Side-chain substitutions in a minibinder directed at cyclic pyranopterin monophosphate synthase

The target is bacterial cyclic pyranopterin monophosphate synthase, an enzyme of molybdenum cofactor biosynthesis. The site considered here is the face of a helix, together with the loop that precedes it and a nearby strand.

The target sequence is: MSGLTHFDAAGHAHMVDVGGKQETQRIAIARGTIRMLPATFALIRDGKAKKGDVLGVARIAAIQGAKRTADLIPLCHPLALTRVAVDFELDDALPGVHCVVQVETFGRTGVEMEALTAVQVGLLTVYDMCKAVDRGMVITDVSVREKRGGKSGDWKAEDVAG

The starting minibinder, of 83 residues, is: DKLDAFQRSGRAIDVAGVTFNPAEAKLLGAGDDVRRWATTDRGRPYTILAVKLSDDRARFFVLDEQDTTKLPTVDIDLSPFLQ

Folding the sequences together gives this model.
């Protein structure tokens, strides 16, 4: 989108932004869950999984997923991400593990897909590393929890009880 | 374990531009086919993940903890460190 140029009394040109999207900070937070047997959960919690540090490996996989989203999702364009933050939450009551990913960019497009992809790849890595002892693990509840920035404004998923 | 032999060697390698000596790094986790360390190079923190590809080769992921969008990956022949 082109801008219009105005001239002041001294003849100096000034750029006028007449519309279109501008580069801004864009943030998305996504979350997902992998449910498992209590024995599998204990292996992850205690760092005793045979294939190694499950959550440490899954964190790196999630970051790679965010970076490679455009390679996987046909309508997503490559974005220059400025931050990918991955956190895992152990939930003894499920039992299971939640993966929370925050992705940031400075650009014209939101990063919801990058956050969602990162969550999925992180949880797939948990599944892969533990599948020998628990083929029945279920990845569930993968969703965007929050987004900030852009023309459509900020949005948060509603946290309802239950 | 081939990654154990590398770790015991005390030898530094260049991994995607980061000087990495496993003897000077903090082991964060280990399994049959993986090893993960925290290390510092020129004052900058990294997480290094090595994944076994074969008896003599491993894939290294180098996470820049100050810019988590940087995660270069390199395959390294470990045979010089295994004797």
């Amino acid at each position: 989108m082109s801008g219009l140029t105005h001239f002041d009394a001294a003849g100096h040109a000034h750029m006028v932004d007449v519309g279109g999207k501008q580069e801004t900070q864009r943030i998305a937070i996504a979350r997902g869950t992998i449910r498992m047997l209590p024995a599998t959960f204990a292996l992850i919690r205690d760092g005793k999984a045979k294939k190694g540090d499950v959550l440490g490996v899954a964190r790196i996989a999630a970051i790679q997923g965010a970076k490679r989203t455009a390679d996987l999702i046909p309508l997503c364009h490559p974005l220059a991400l400025t931050r990918v933050a991955v956190d895992f939450e152990l939930d003894d009551a499920l039992p299971g593990v939640h993966c929370v990913v925050q992705v940031e960019t400075f650009g014209r497009t939101g990063v919801e897909m990058e956050a969602l992809t990162a969550v999925q790849v992180g949880l797939l890595t948990v599944y892969d590393m533990c599948k020998a002892v628990d083929r029945g693990m279920v990845i569930t509840d993968v969703s965007v929890r929050e987004k900030r920035g852009g023309k459509s404004g900020d949005w948060k998923a509603e946290d309802v009880a239950g | 374990d081939k990654l154990d032999a590398f770790q015991r060697s005390g030898r530094a390698i260049d991994v995607a531009g980061v000087t990495f000596n496993p003897a000077e790094a903090k082991l964060l986790g280990a399994g049959d086919d993986v090893r993960r360390w925290a290390t510092t190079d020129r004052g900058r923190p990294y997480t290094i993940l090595a994944v076994k590809l074969s008896d003599d080769r491993a894939r290294f992921f180098v996470l820049d903890e100050q810019d988590t969008t940087k995660l270069p990956t390199v395959d390294i022949d470990l045979s010089p460190f295994l004797q």

The target's loop runs from K50 to D53, its helix presents G56, V57, R59, I60, I63, Q64 and K67, and L81 leads into the strand residues T82, R83 and V84. All structures and outcomes here are computed predictions, and none comes from an experiment. Every substitution is in the binder, and each mutant is built on and compared with the running best, initially the starting design.

The first mutant combines L49->V and F61->H on neighboring strands. L49 rests against the target's V57 and I60, and F61 also meets I60. The predicted binding verdict is strongly unfavorable. Both new residues still reach I60, but V49 loses V57. Elsewhere, binder D33 gains a salt bridge to target K51, and binder L63 meets target I60. A shorter side chain and a more polar ring probably cover this hydrophobic patch less well, although their effects cannot be separated.

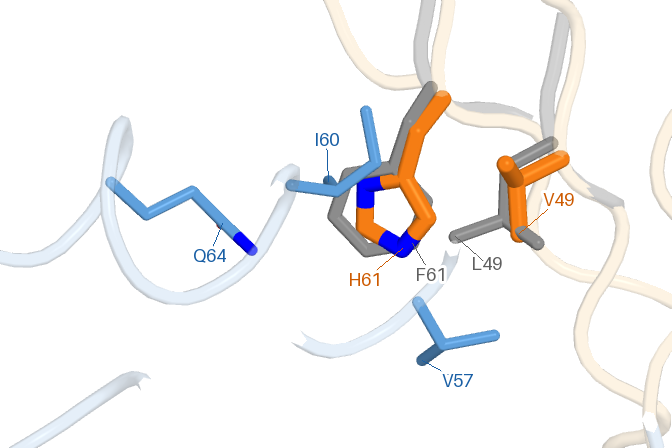
L49->V and F61->H are shown beside target V57, I60 and Q64, with old side chains in gray, new ones in orange and target residues in blue. Here and below, any dashes link polar atoms that lie close in one sampled model; the text counts only contacts that most of the models share.

R36->W replaces a strand arginine that lies against the target's D53 and G56 and forms a salt bridge with D53. This mutant is predicted to lower affinity greatly. The tryptophan touches target G52, D53 and V57, the salt bridge is gone, and binder D32 no longer leans on target K50. The bulky, rigid ring may fit poorly beside the target's loop.

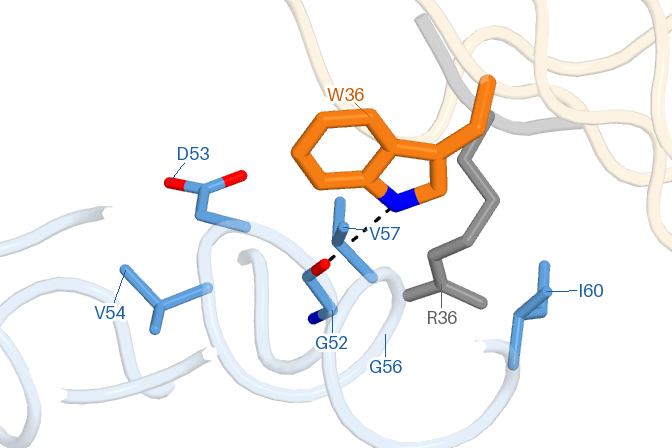
R36->W is shown with target G52, D53, G56 and V57.

D67->E and T69->V alter one binder loop. D67 only grazes the target's T82, whereas T69 sits against L81, T82 and R83 and hydrogen-bonds through its backbone to target K67. In short, predicted binding is much worse. The mutant cannot be placed reliably on the target, so there are no contacts to interpret. Valine resembles threonine in shape but lacks its hydroxyl, which may matter, as may the longer glutamate.

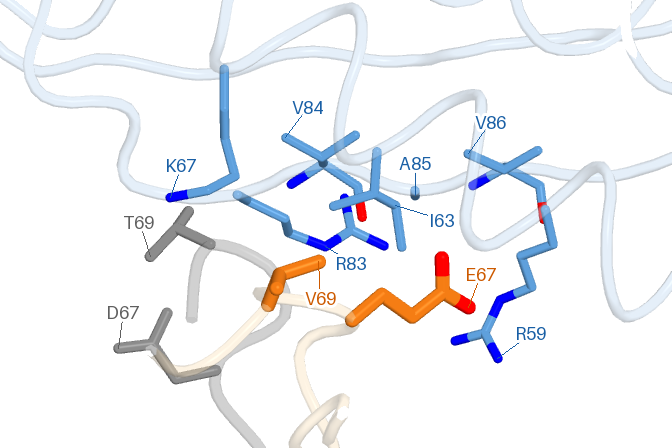
T69->V and D67->E are laid onto the earlier design's pose near target K67, R83 and V84.

R36->K and E65->R change two salt-bridging residues: R36 pairs with the target's D53, and E65, in a loop, with its R59. As modeled, the combination appears to impair binding severely, and no dependable complex emerges. Lysine keeps the charge at position 36, while arginine at 65 could repel R59, but this mutant tests neither separately.

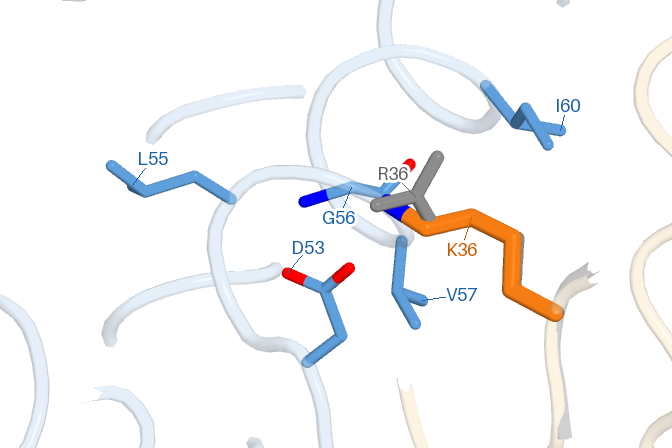
R36->K is laid onto the earlier design's pose beside target D53, G56 and V57.

L49->G and T69->S shrink two side chains, one facing the target's V57 and I60, the other its L81, T82 and R83. The predicted grip on the target loosens sharply, and the binder's position becomes uncertain. Both substitutions remove nonpolar surface, and glycine may also destabilize the binder's strand.

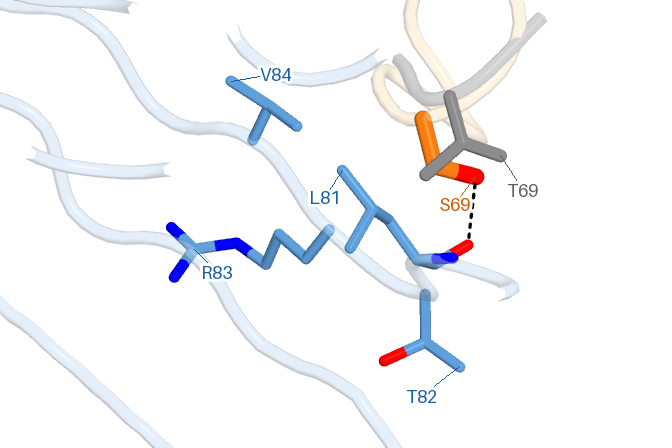
T69->S is shown with target L81, T82, R83 and V84.

R36->W is next paired with D67->Y, replacing the arginine at the target's D53 and G56 and the aspartate that brushes its T82. The computed effect is highly unfavorable for binding, with no trustworthy arrangement of the two chains. Since the tryptophan fares badly alone, little can be inferred about the tyrosine.

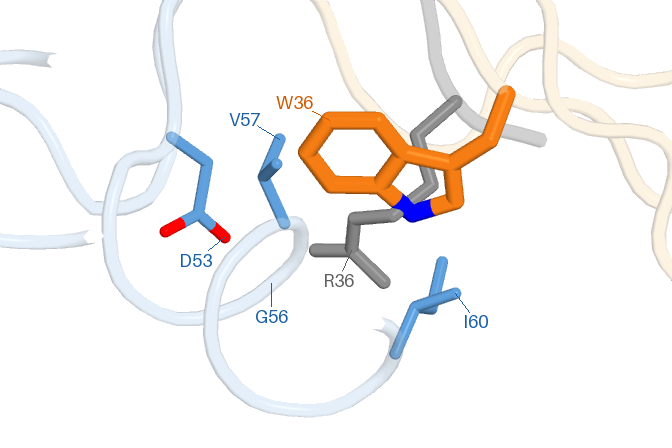
R36->W is shown with target D53, G56, V57 and I60.

D32->Q and T69->Y lie in separate loops. D32 touches the target's K50, and their backbones share a hydrogen bond, while T69 lies along target L81 to R83. The modeled verdict on binding is decidedly unfavorable, and the binding geometry is unresolved. Tyrosine may be too large for the threonine's place, though the glutamine could also contribute.

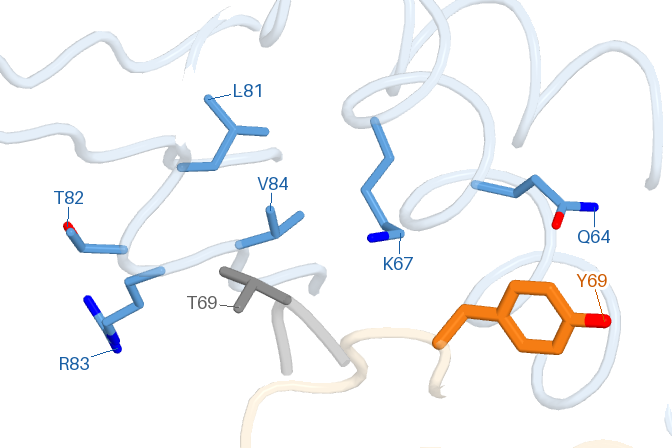
T69->Y is laid onto the earlier design's pose among target K67, L81, T82 and R83.

K2->F changes a helix residue with no stable target contact, and V34->N changes a strand residue that touches the target's V57. This mutant is predicted to enhance affinity and becomes the running best, carrying both substitutions forward. N34 hydrogen-bonds to the backbone of target K51 in place of the V57 contact, while F2 still makes no lasting contact. An amide suits an exposed loop backbone, which is a plausible explanation, but an indirect effect of F2 is not excluded.

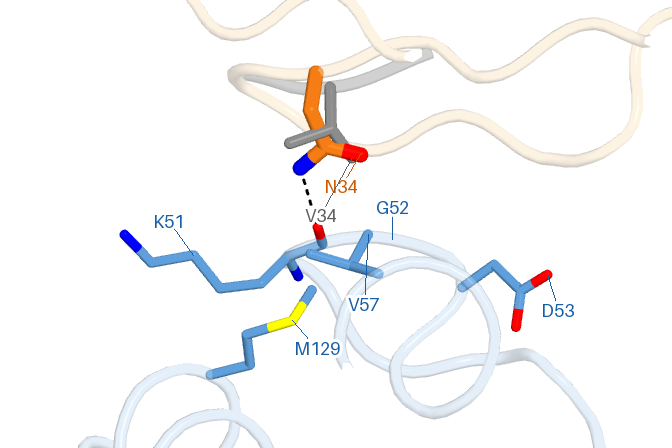
V34->N is shown with target K51, G52, D53 and V57.

F61->W enlarges the ring that meets the target's I60, and E65->H replaces the partner of its R59. Put briefly, expected binding is far worse. W61 keeps I60 and adds a hydrogen bond to target Q64, but H65 has no persistent contact. Loss of the salt bridge may outweigh the new bond, or the larger ring may carry its own cost.

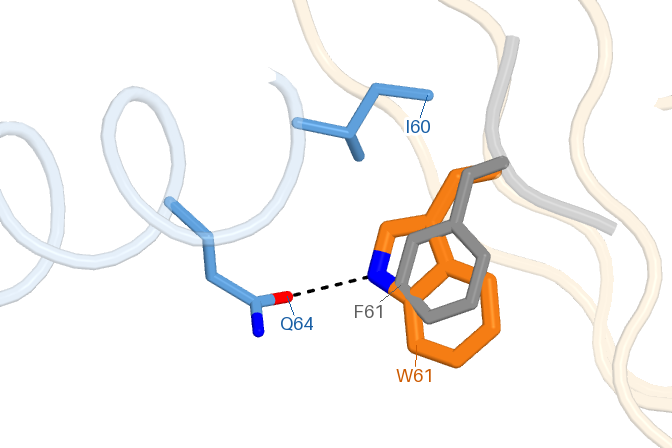
F61->W is shown beside target I60 and Q64.

D33->E lengthens a loop residue that forms a salt bridge with the target's K51 in the running best, and L49->Y replaces the leucine over its V57 and I60. In the model, the pair appears to weaken binding greatly. E33 loses the bridge, while Y49 retains both hydrophobic neighbors. The longer acid may misplace its charge, and tyrosine may fit less well than leucine despite touching the same residues.

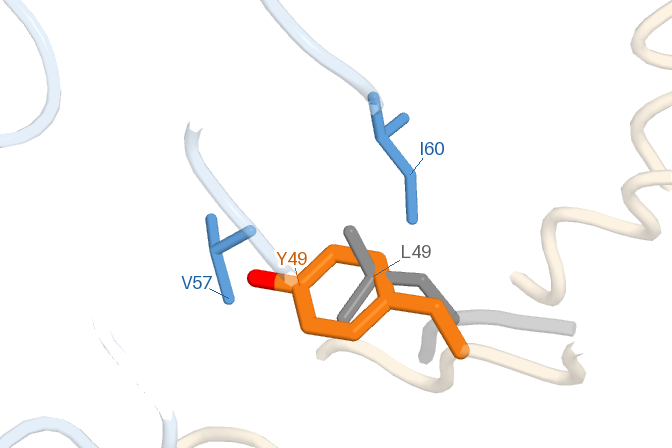
L49->Y is shown against target V57 and I60.

F6->L alters a helix residue without a regular target contact, and L71->M alters a loop residue lying against the target's I60, I63, Q64 and K67. The predicted grip tightens, and both substitutions enter the running best. M71 keeps I60, I63 and Q64 but not K67, binder L63 gains a contact with target I60, and L6 remains unengaged. Flexible methionine may let the hydrophobic cluster settle, or L6 may act through the binder's fold.

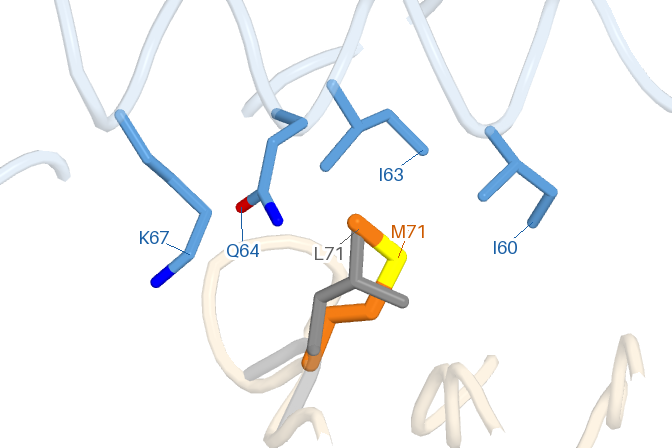
L71->M is shown with target I60, I63, Q64 and K67.

E65->K, made alone, reverses the charge of the residue paired with the target's R59. Its predicted effect on binding is very unfavorable. K65 finds no steady partner on the target. Together with the arginine and histidine mutants, this suggests that position 65 needs a negative charge opposite R59.

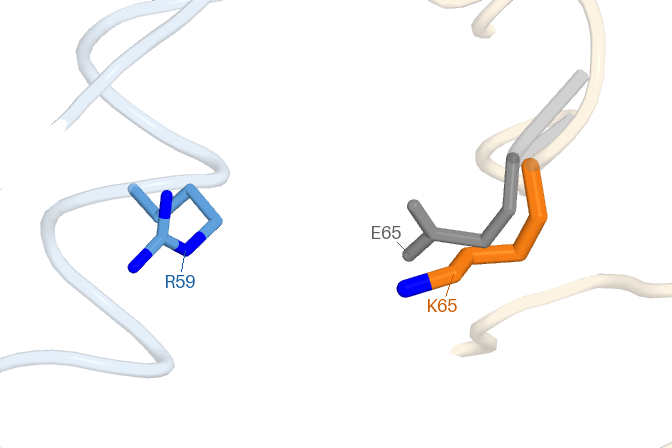
E65->K is shown with target R59.

R36->L puts an aliphatic residue in place of the arginine that bridges to the target's D53 and touches its G56. The predicted binding verdict is favorable, and L36 joins the running best. Leucine lies against both D53 and G56 without a salt bridge. Glycine leaves the helix surface exposed, and a medium-sized nonpolar side chain may cover it well. The earlier tryptophan result therefore probably reflects size or shape more than lost charge, although the surrounding sequence differs.

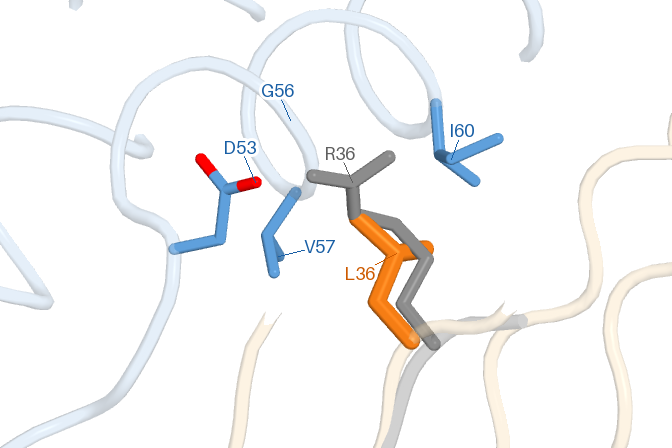
R36->L is shown with target D53, G56, V57 and I60.

T69->R changes only the threonine that meets the target's L81, T82 and R83 and bonds through its backbone to K67. The mutant is expected to have much lower affinity. R69 preserves that bond and the L81 and T82 contacts but loses R83. A long cation probably sits poorly near target K67 and R83, where the compact, neutral threonine fits.

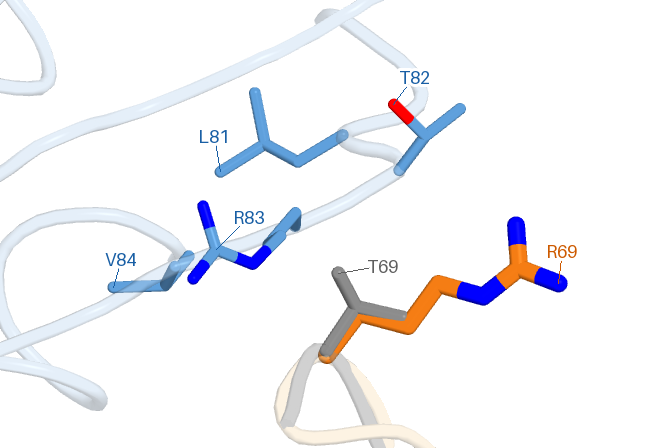
T69->R is shown with target L81, T82, R83 and V84.

F61->L replaces the ring on the target's I60, while M71->L restores the original residue against its I60, I63 and Q64. In a word, the predicted effect is neutral, and the running best keeps F61 and M71. L61 still touches I60, and L71 adds target K67 to the methionine's contacts. Both positions seem to tolerate some hydrophobic variation, although opposing effects could be canceling.

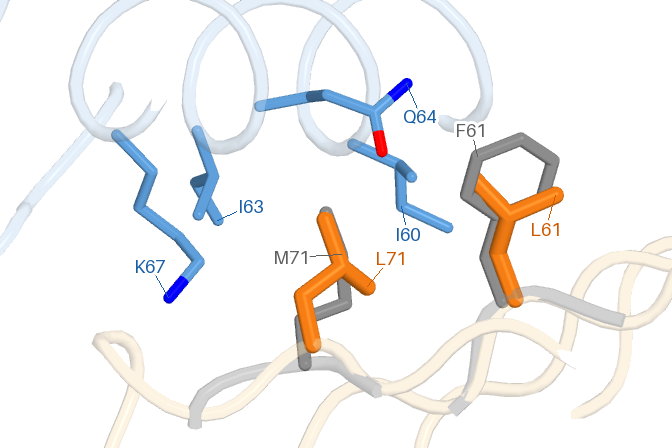
M71->L and F61->L are shown with target I60, I63, Q64 and K67.

L63->R introduces a charge at a strand position that contacts the target's I60 and I63. The modeled substitution appears to impair binding severely. R63 touches target I63 and R59 but loses I60, and binder E65 loses its salt bridge to R59. Bringing two positive charges together probably disrupts both the hydrophobic patch and the adjacent ion pair.

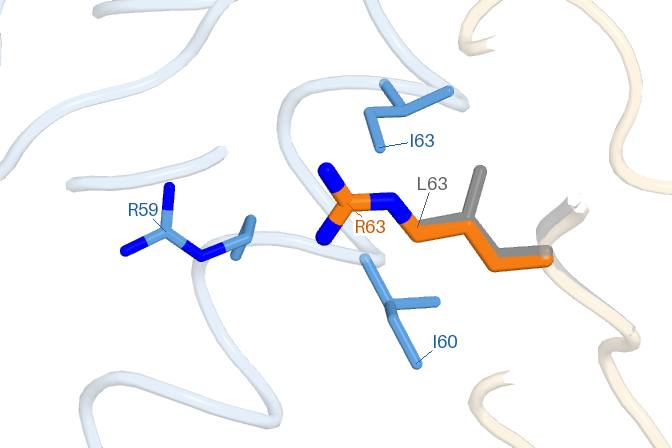
L63->R is shown with target R59, I60 and I63.

T47->D changes a strand residue in marginal contact with the target's R59 and I60, and T69->I changes the threonine beside its L81, T82 and R83. The computed grip loosens greatly, and no reliable placement is found to explain why. An acid at the edge of the hydrophobic patch may be costly, as may a larger side chain without a hydroxyl at position 69.

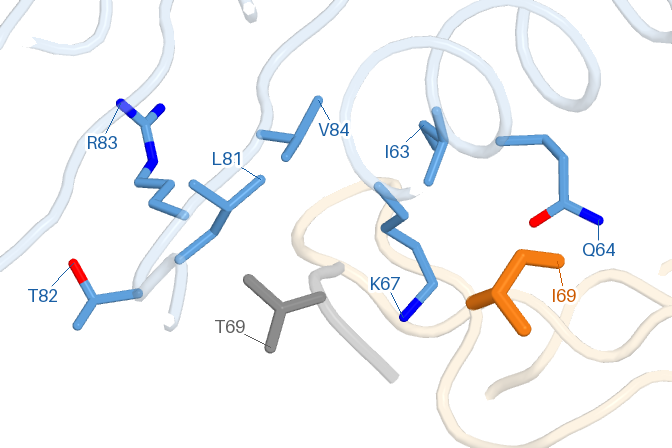
T69->I is laid onto the earlier design's pose near target K67, L81, T82 and R83.

The best design overall carries K2->F, F6->L, V34->N, R36->L and L71->M. It is predicted to bind far better than the starting design, and its interface is modeled with confidence.

Its sequence is: DFLDALQRSGRAIDVAGVTFNPAEAKLLGAGDDNRLWATTDRGRPYTILAVKLSDDRARFFVLDEQDTTKMPTVDIDLSPFLQ

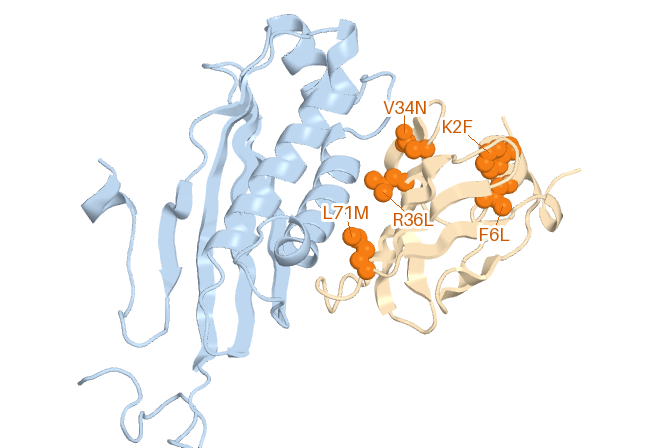
The whole final complex is shown with the target in pale blue, the binder in pale orange and the side chains that differ from the start as orange spheres.

Against this target, the predictions favor a hydrophobic center in which binder L49, F61, L63 and M71 cover the target's V57, I60 and I63, with leucines at 61 and 71 together serving about equally well. Toward the target's loop, they favor leucine at binder position 36 over target D53 and G56. Asparagine at 34, bonded to the backbone of target K51, is also favored, though only tested alongside K2->F. At the edge of the patch, they favor glutamate at binder position 65 opposite target R59. Along the target's strand, binder T68, never varied, bonds to the V84 backbone, and threonine remains preferred at 69, although only its arginine replacement is tested alone. The predictions argue against positive charge at binder positions 63, 65 and 69 and against tryptophan at 36. Less certainly, because the evidence comes from paired substitutions, they also argue against shrinking or enlarging L49.